Scientist: The target is the bacterial transcription elongation factor GreB: MKTTTSSPGPSAPGRPRSSCYITPEGERTLQAELRYLWKVKRPEITRSVSEAAAQGDRSENAEYIYGKKQLREIDRRVRFLDKRLEALTVVHDLPRDQHKVFFGAWVTLQKEPEDNPEGETVEYRLVGPDEADISRGTLSIDAPLARSLLHREVDDEVRVTTPEGILTWRVTGIRYQPA

The starting design is a 94-residue minibinder: GEYKVVAKQVEASSGYDAYKEDNFHEYGYIIYVYKNGKRKLIADVVIKVYENTVEVDIEDIEFTDVTVEELEESFKLMIEKAEELAKELREKHQ

Computed backbone of the complex, before any changes:
């Protein structure tokens, strides 16, 4: 049983809308997570909670309290994934003009310090916000750097404002096939 | 007979609800209702405080040895306690 009280609040969301695009690999990963949570983890935790509940006072049973918390976390994630997967557009096709940066591209970038032509080099793949992980080399299409890179070609320069200042990058490579 | 209501806080956390696009603080309680020292009701109550709303979720309600009158009164008292806690928590976060 749920009760909700609310006040009139802001009608606009506090965050910009995120892109609806995702790679086929990203979609499969989210689907696998949803399936795992719903078909494996939730039933397991539900059973553990039921067993703990049979042992007496709920408030003194850490397994019960923690299990119920885990179920709430799972239900929040499942509800989000179910809704999000219906809203996503899976990008299957490669662009015709693979000399330009579009969704799904691996882009090689060189940082351009004024006096060092051998500046830092990085590579990112432009992917959807729901699958992006900068630590694994993927960059959300919604990120400022990614927005600046769209439609660029090799040798184009892009500038991105960060809290530490303006960074200038030069595009040195574009590919649409895994390495 | 005389009723006594006890609420025991068992959990507190915070997070972001991606579905609602809002941050929350979450509090878990177990509420007991006794009549003449005997437990008549136990329930799990989760209260989530968002920026502009408070949600109260009542789960796993169990009654023990109740008449219809006792069931109705115990349920009413549990709801009143949950609403009191929700009001206090909303004020805490303003």

Where do they meet?

Colleague: The binder's strands and loops lie against target loop residues D57 to E60 and a helical stretch from Y64 to K83, rich in lysine and arginine. All structures and binding effects here are computed predictions, not experimental measurements.

Scientist: Could I30F give the binder a tighter hold on the target?

Colleague: No, the predicted hold is looser. Binder I30, on strand 2, rests against target R58 and S59. A rigid aromatic ring may be too bulky there, though the variant has no reliable pose to confirm that.

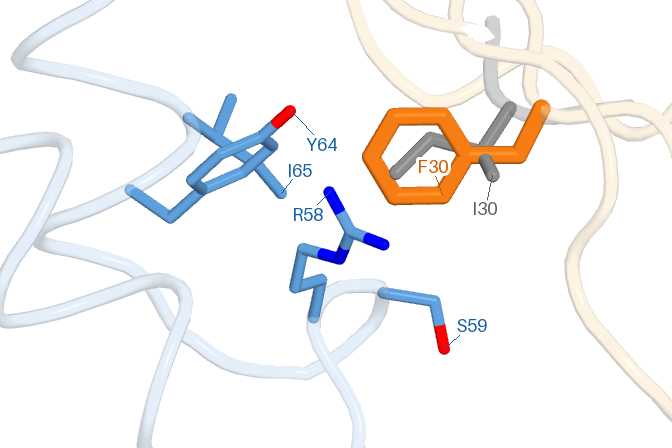
I30F is shown beside target R58, S59, Y64 and I65, with the old side chain gray, the new one orange and target residues blue. Throughout, dashed lines are the polar contacts of just the one model drawn; some don't hold up in repeat predictions, and the text doesn't count them.

Scientist: Which word fits the D44E variant's binding, stronger or weaker?

Colleague: Weaker, as modelled. On strand 3, binder D44 forms salt bridges with target R58 and K68, and both touches and hydrogen-bonds to Y64. The variant's placement is uncertain, but glutamate keeps the charge, so its extra length is the likely problem.

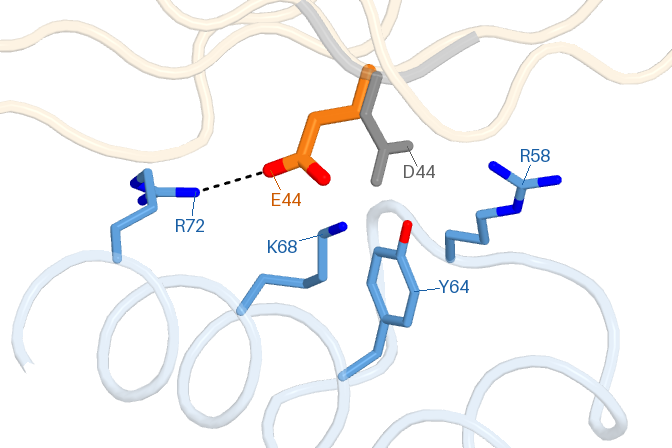
D44E is shown with target R58, Y64, K68 and R72.

Scientist: Is binding lower or higher after I42V/V46S?

Colleague: Lower, by prediction. These strand 3 residues lean on target arginines, I42 on R58 and V46 on R72. Smaller side chains probably cover less of the arginines' hydrocarbon stems, but no dependable pose emerges, and neither mutation can be blamed alone.

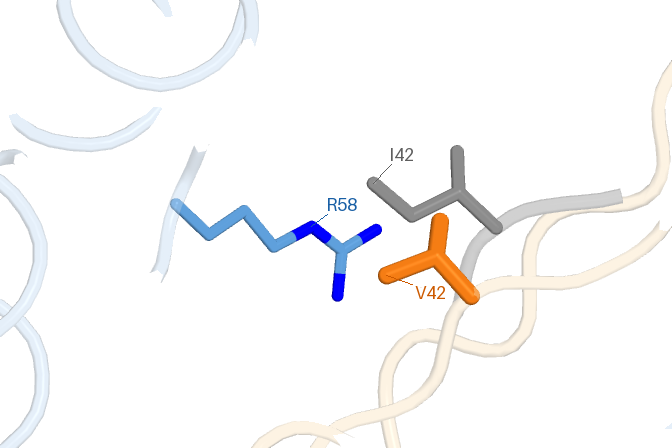
I42V is shown next to target R58.

Scientist: Explain how E26G changes binding.

Colleague: It sharply erodes predicted binding. Binder E26, on strand 2, lies against target R72 and pairs with the charges of both R72 and R76. Glycine has no side chain to do this and may also loosen the strand, although the new arrangement is unresolved.

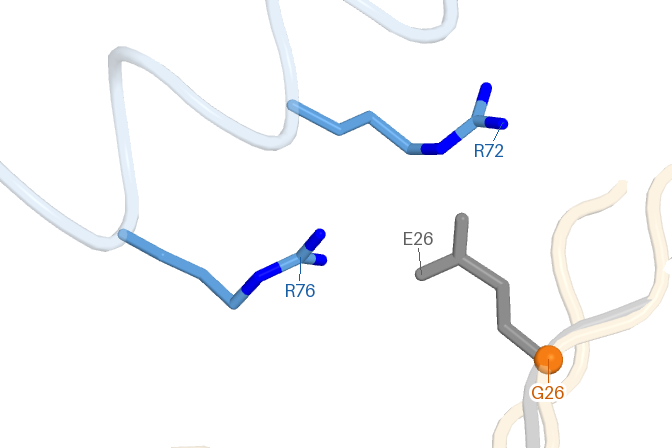
The E26G variant is laid onto the earlier design's pose, beside target R72 and R76.

Scientist: With Y16T, would you call the result a stronger or weaker binder?

Colleague: Much weaker, as computed. The contacts don't explain it: binder Y16, on strand 1, has no consistent target partner, and the variant cannot be placed reliably. The starting design remains the current lead.

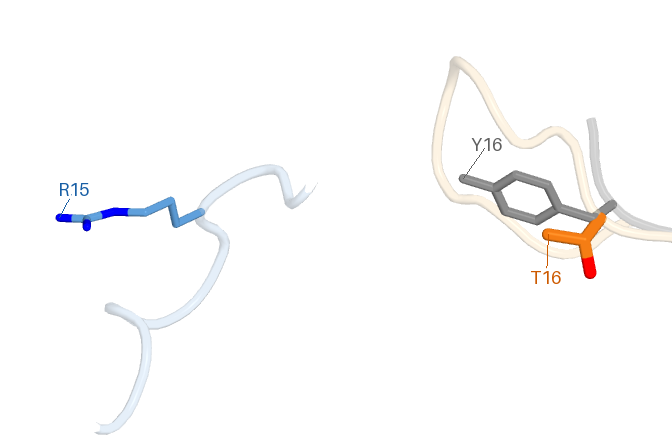
Y16T is shown with target R15.

Scientist: Could K48D tighten the binder's hold?

Colleague: Yes, a far tighter hold is predicted. Binder K48, on strand 3, puts a positive charge near target R76, whereas aspartate forms a salt bridge with it. Turning repulsion into attraction probably explains the gain. This design becomes the current lead.

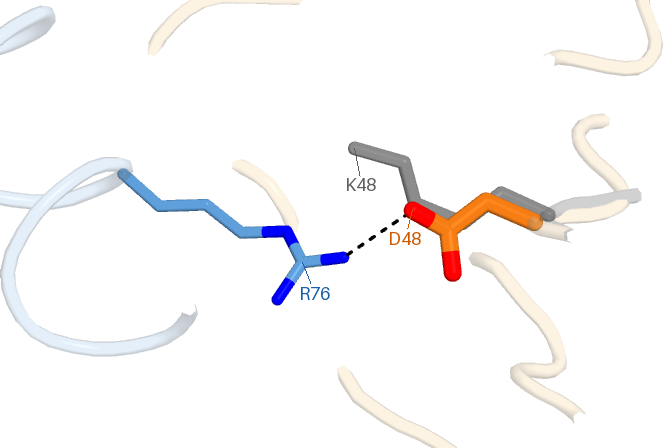
K48D is shown beside target R76.

Scientist: Pick a word for binding once Y32K is added: stronger or weaker?

Colleague: Stronger, in the model. On strand 2, binder Y32 hydrogen-bonds to target S59. Lysine keeps that bond and adds a salt bridge to target D57. Elsewhere, binder K8 trades packing against target S59 for a hydrogen bond to its backbone, and binder Y50 gains one to target R76. Binder V10 loses touch with target S59, and binder E11 loses its bridge to target R72. With so much shifting, the cause is unclear. Y32K joins K48D in the current lead.

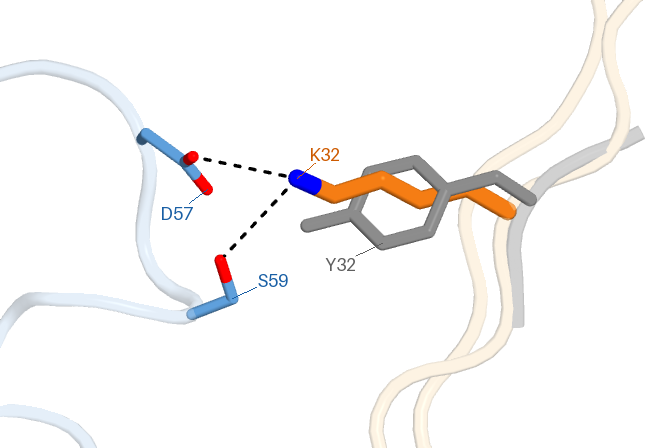
Y32K is shown with target D57 and S59.

Scientist: Does K8R leave binding lower or higher?

Colleague: Far lower, by prediction. From strand 1, binder K8 reaches the target's S59 backbone and pairs with its E60. Arginine preserves the charge, so its broader tip may fit this loop poorly, but there is no trustworthy pose to check.

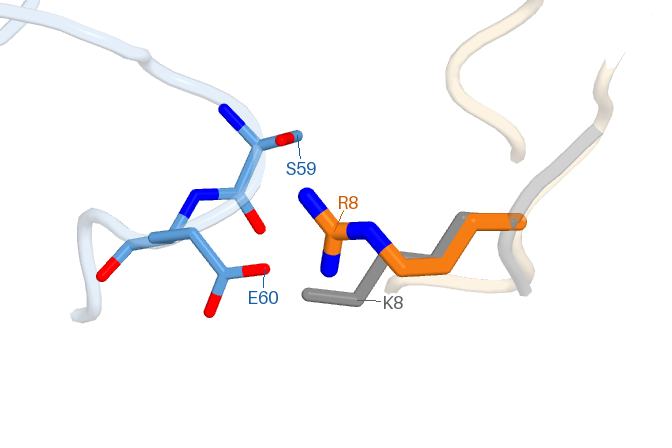
The K8R variant is laid onto the earlier design's pose, near target S59 and E60.

Scientist: Briefly, what does I58S do to binding?

Colleague: It greatly erodes modelled binding. Binder I58, on strand 4, nestles against target M1, outside the main site, and their backbones share a hydrogen bond. Serine keeps no lasting contact. Salt bridges from binder E11 to target K69 and binder D17 to target R76 also vanish, as does the packing of binder E26 against target R72. Isoleucine, which suits strands, may steady the wider binding face.

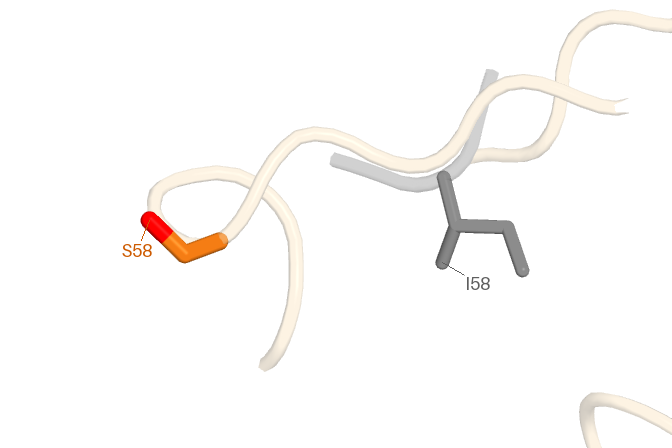
I58S is shown with the old binder laid onto the new pose and no target residue close enough to draw.

Scientist: Would V54T make a stronger or weaker binder?

Colleague: Neither; expected binding is comparable. Threonine is branched like valine and preserves this strand 4 position's backbone pairing with target T5. Other hydrogen bonds to T5, from binder positions 54 and 90, disappear at little apparent cost. The current lead keeps V54.

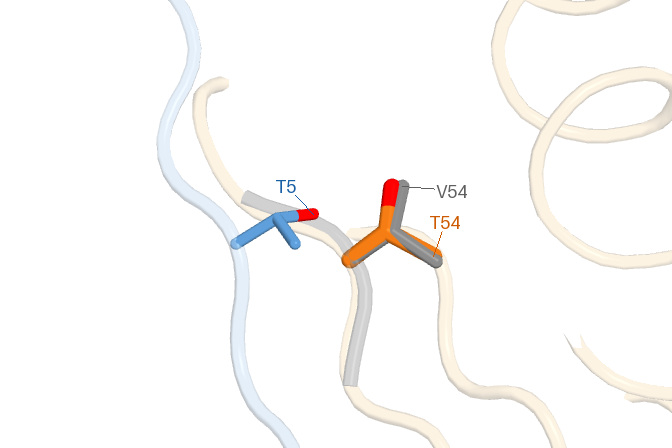
V54T is shown beside target T5.

Scientist: Could G28M/E51S give a tighter hold?

Colleague: Yes, the computed hold is tighter. On strand 2, binder G28 has no steady partner, while methionine reaches target K68, plausibly covering its hydrocarbon stem. Binder loop position 51 makes no stable contact before or after. Binder E11 also gains packing against target I65 and regains its bridge to R72. This comparison cannot divide the credit, and both mutations enter the current lead.

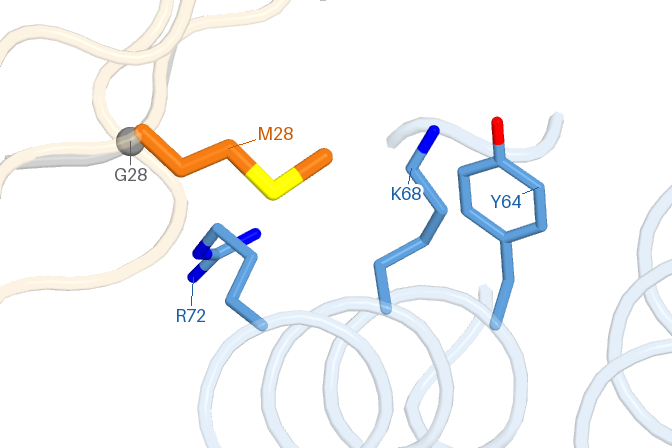
G28M is shown among target Y64, K68 and R72.

Scientist: Which describes the E26D variant's binding, stronger or weaker?

Colleague: Neither; it is predicted to be about equal. The shorter acid still bridges target R72 and R76, although it no longer lies against R72, and binder Y50 loses its bond to R76. Taken with E26G, this suggests charge matters more than length here. E26 stays.

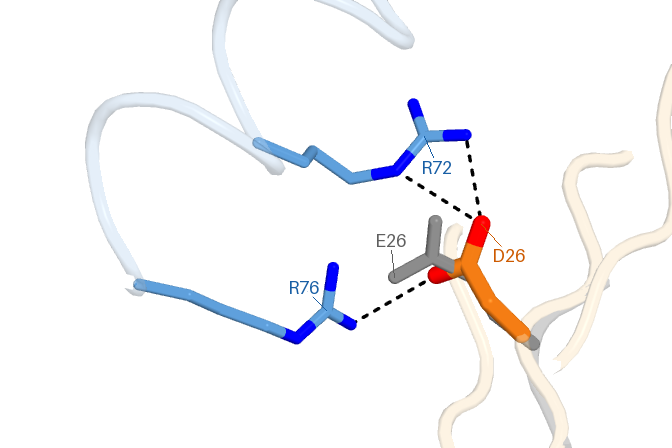
E26D is shown near target R72 and R76, with the old binder laid onto the new pose.

Scientist: Is binding lower or higher after K32F?

Colleague: Neither; essentially the same in the model. Phenylalanine rests against target S59, giving up lysine's hydrogen bond there and its bridge to target D57. Binder E62 also loses its bridge to target R58. Packing may compensate, so a positive charge seems optional, though the contacts don't explain why tyrosine fares less well. K32 stays.

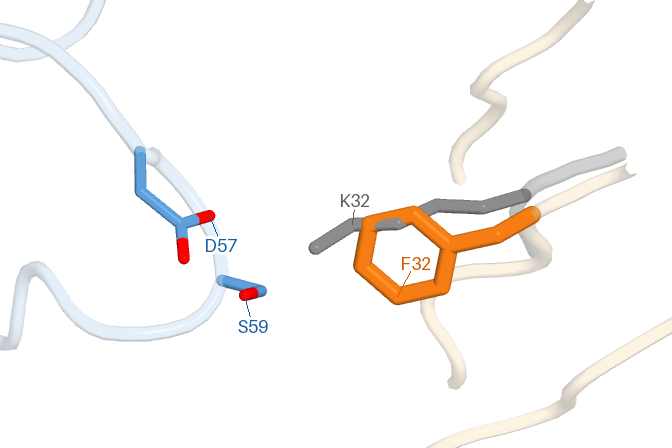
K32F is shown with target D57 and S59.

Scientist: How does the binder mutation D57W change binding?

Colleague: It leaves predicted binding as is. Neither aspartate nor tryptophan at this strand 4 position consistently meets the target, which probably explains why so large a change is tolerated. It is not carried forward.

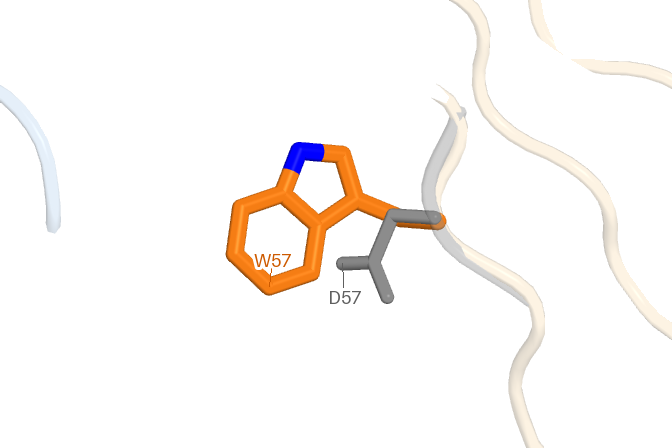
Binder D57W is shown with no target residue close enough to draw.

Scientist: If E62V were made, would the binder be stronger or weaker?

Colleague: Neither; modelled binding is much as before. Binder E62, on strand 5, forms a salt bridge with target R58, which valine only grazes. Binder D44 also pairs with that arginine, perhaps making this bridge dispensable. The current lead is unchanged.

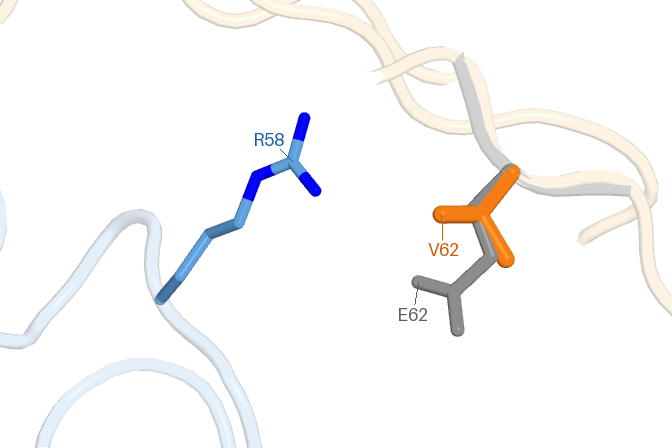
E62V is shown beside target R58, with the old binder laid onto the new pose.

Scientist: Could E26D/M28G give the binder a firmer grip?

Colleague: No, a looser one is predicted. Binder D26 keeps its bridges to target R72 and R76, but G28 loses methionine's contact with target K68. Binder E11 also parts from target I65, and binder Y50 loses its bond to target R76. Since E26D alone changes little, the loss points to removing methionine. Neither mutation is kept.

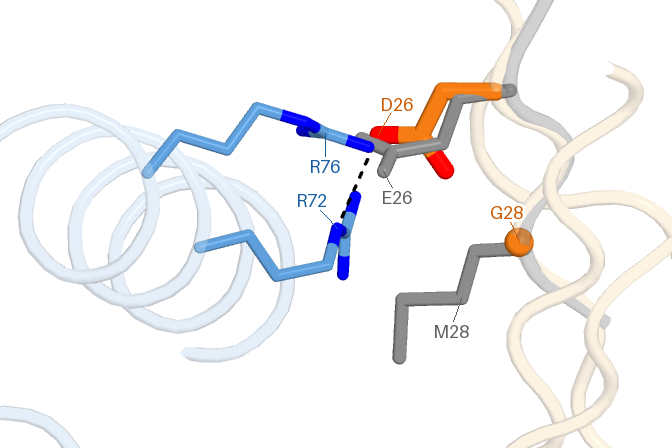
E26D/M28G is shown with target R72 and R76, with the old binder laid onto the new pose.

Scientist: Which design is best overall?

Colleague: The one carrying G28M/Y32K/K48D/E51S, which has a confidently modelled interface and is predicted to bind far better than the start: GEYKVVAKQVEASSGYDAYKEDNFHEYMYIIKVYKNGKRKLIADVVIDVYSNTVEVDIEDIEFTDVTVEELEESFKLMIEKAEELAKELREKHQ

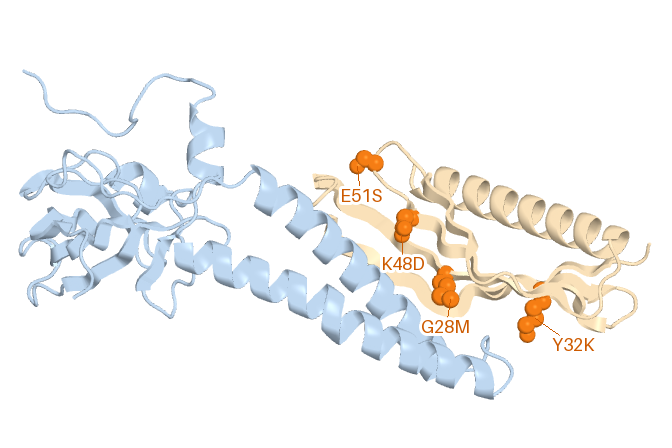
The whole final complex is shown with the target pale blue, the binder pale orange and side chains that differ from the start as orange spheres.

Scientist: So what does this target want from a binder?

Colleague: The predictions favor acids facing its basic residues: aspartate at binder position 48 for target R76, either acid at 26 for target R72 and R76, and aspartate over glutamate at 44 for target R58 and K68. Around those charges, they favor nonpolar packing from binder M28 and I30, and from I42 and V46, which are tested only together. They also favor keeping binder K8 at the target loop, along with I58 and Y16, whose roles are less clear. Binder position 32 accepts lysine or phenylalanine, and 54, 57 and 62 tolerate the mutations tried.

They argue against a positive charge at binder position 48, glycine at 26 or 28, and phenylalanine at 30. Matching charge is not always enough, either: K8R and D44E both preserve it, yet both weaken predicted binding.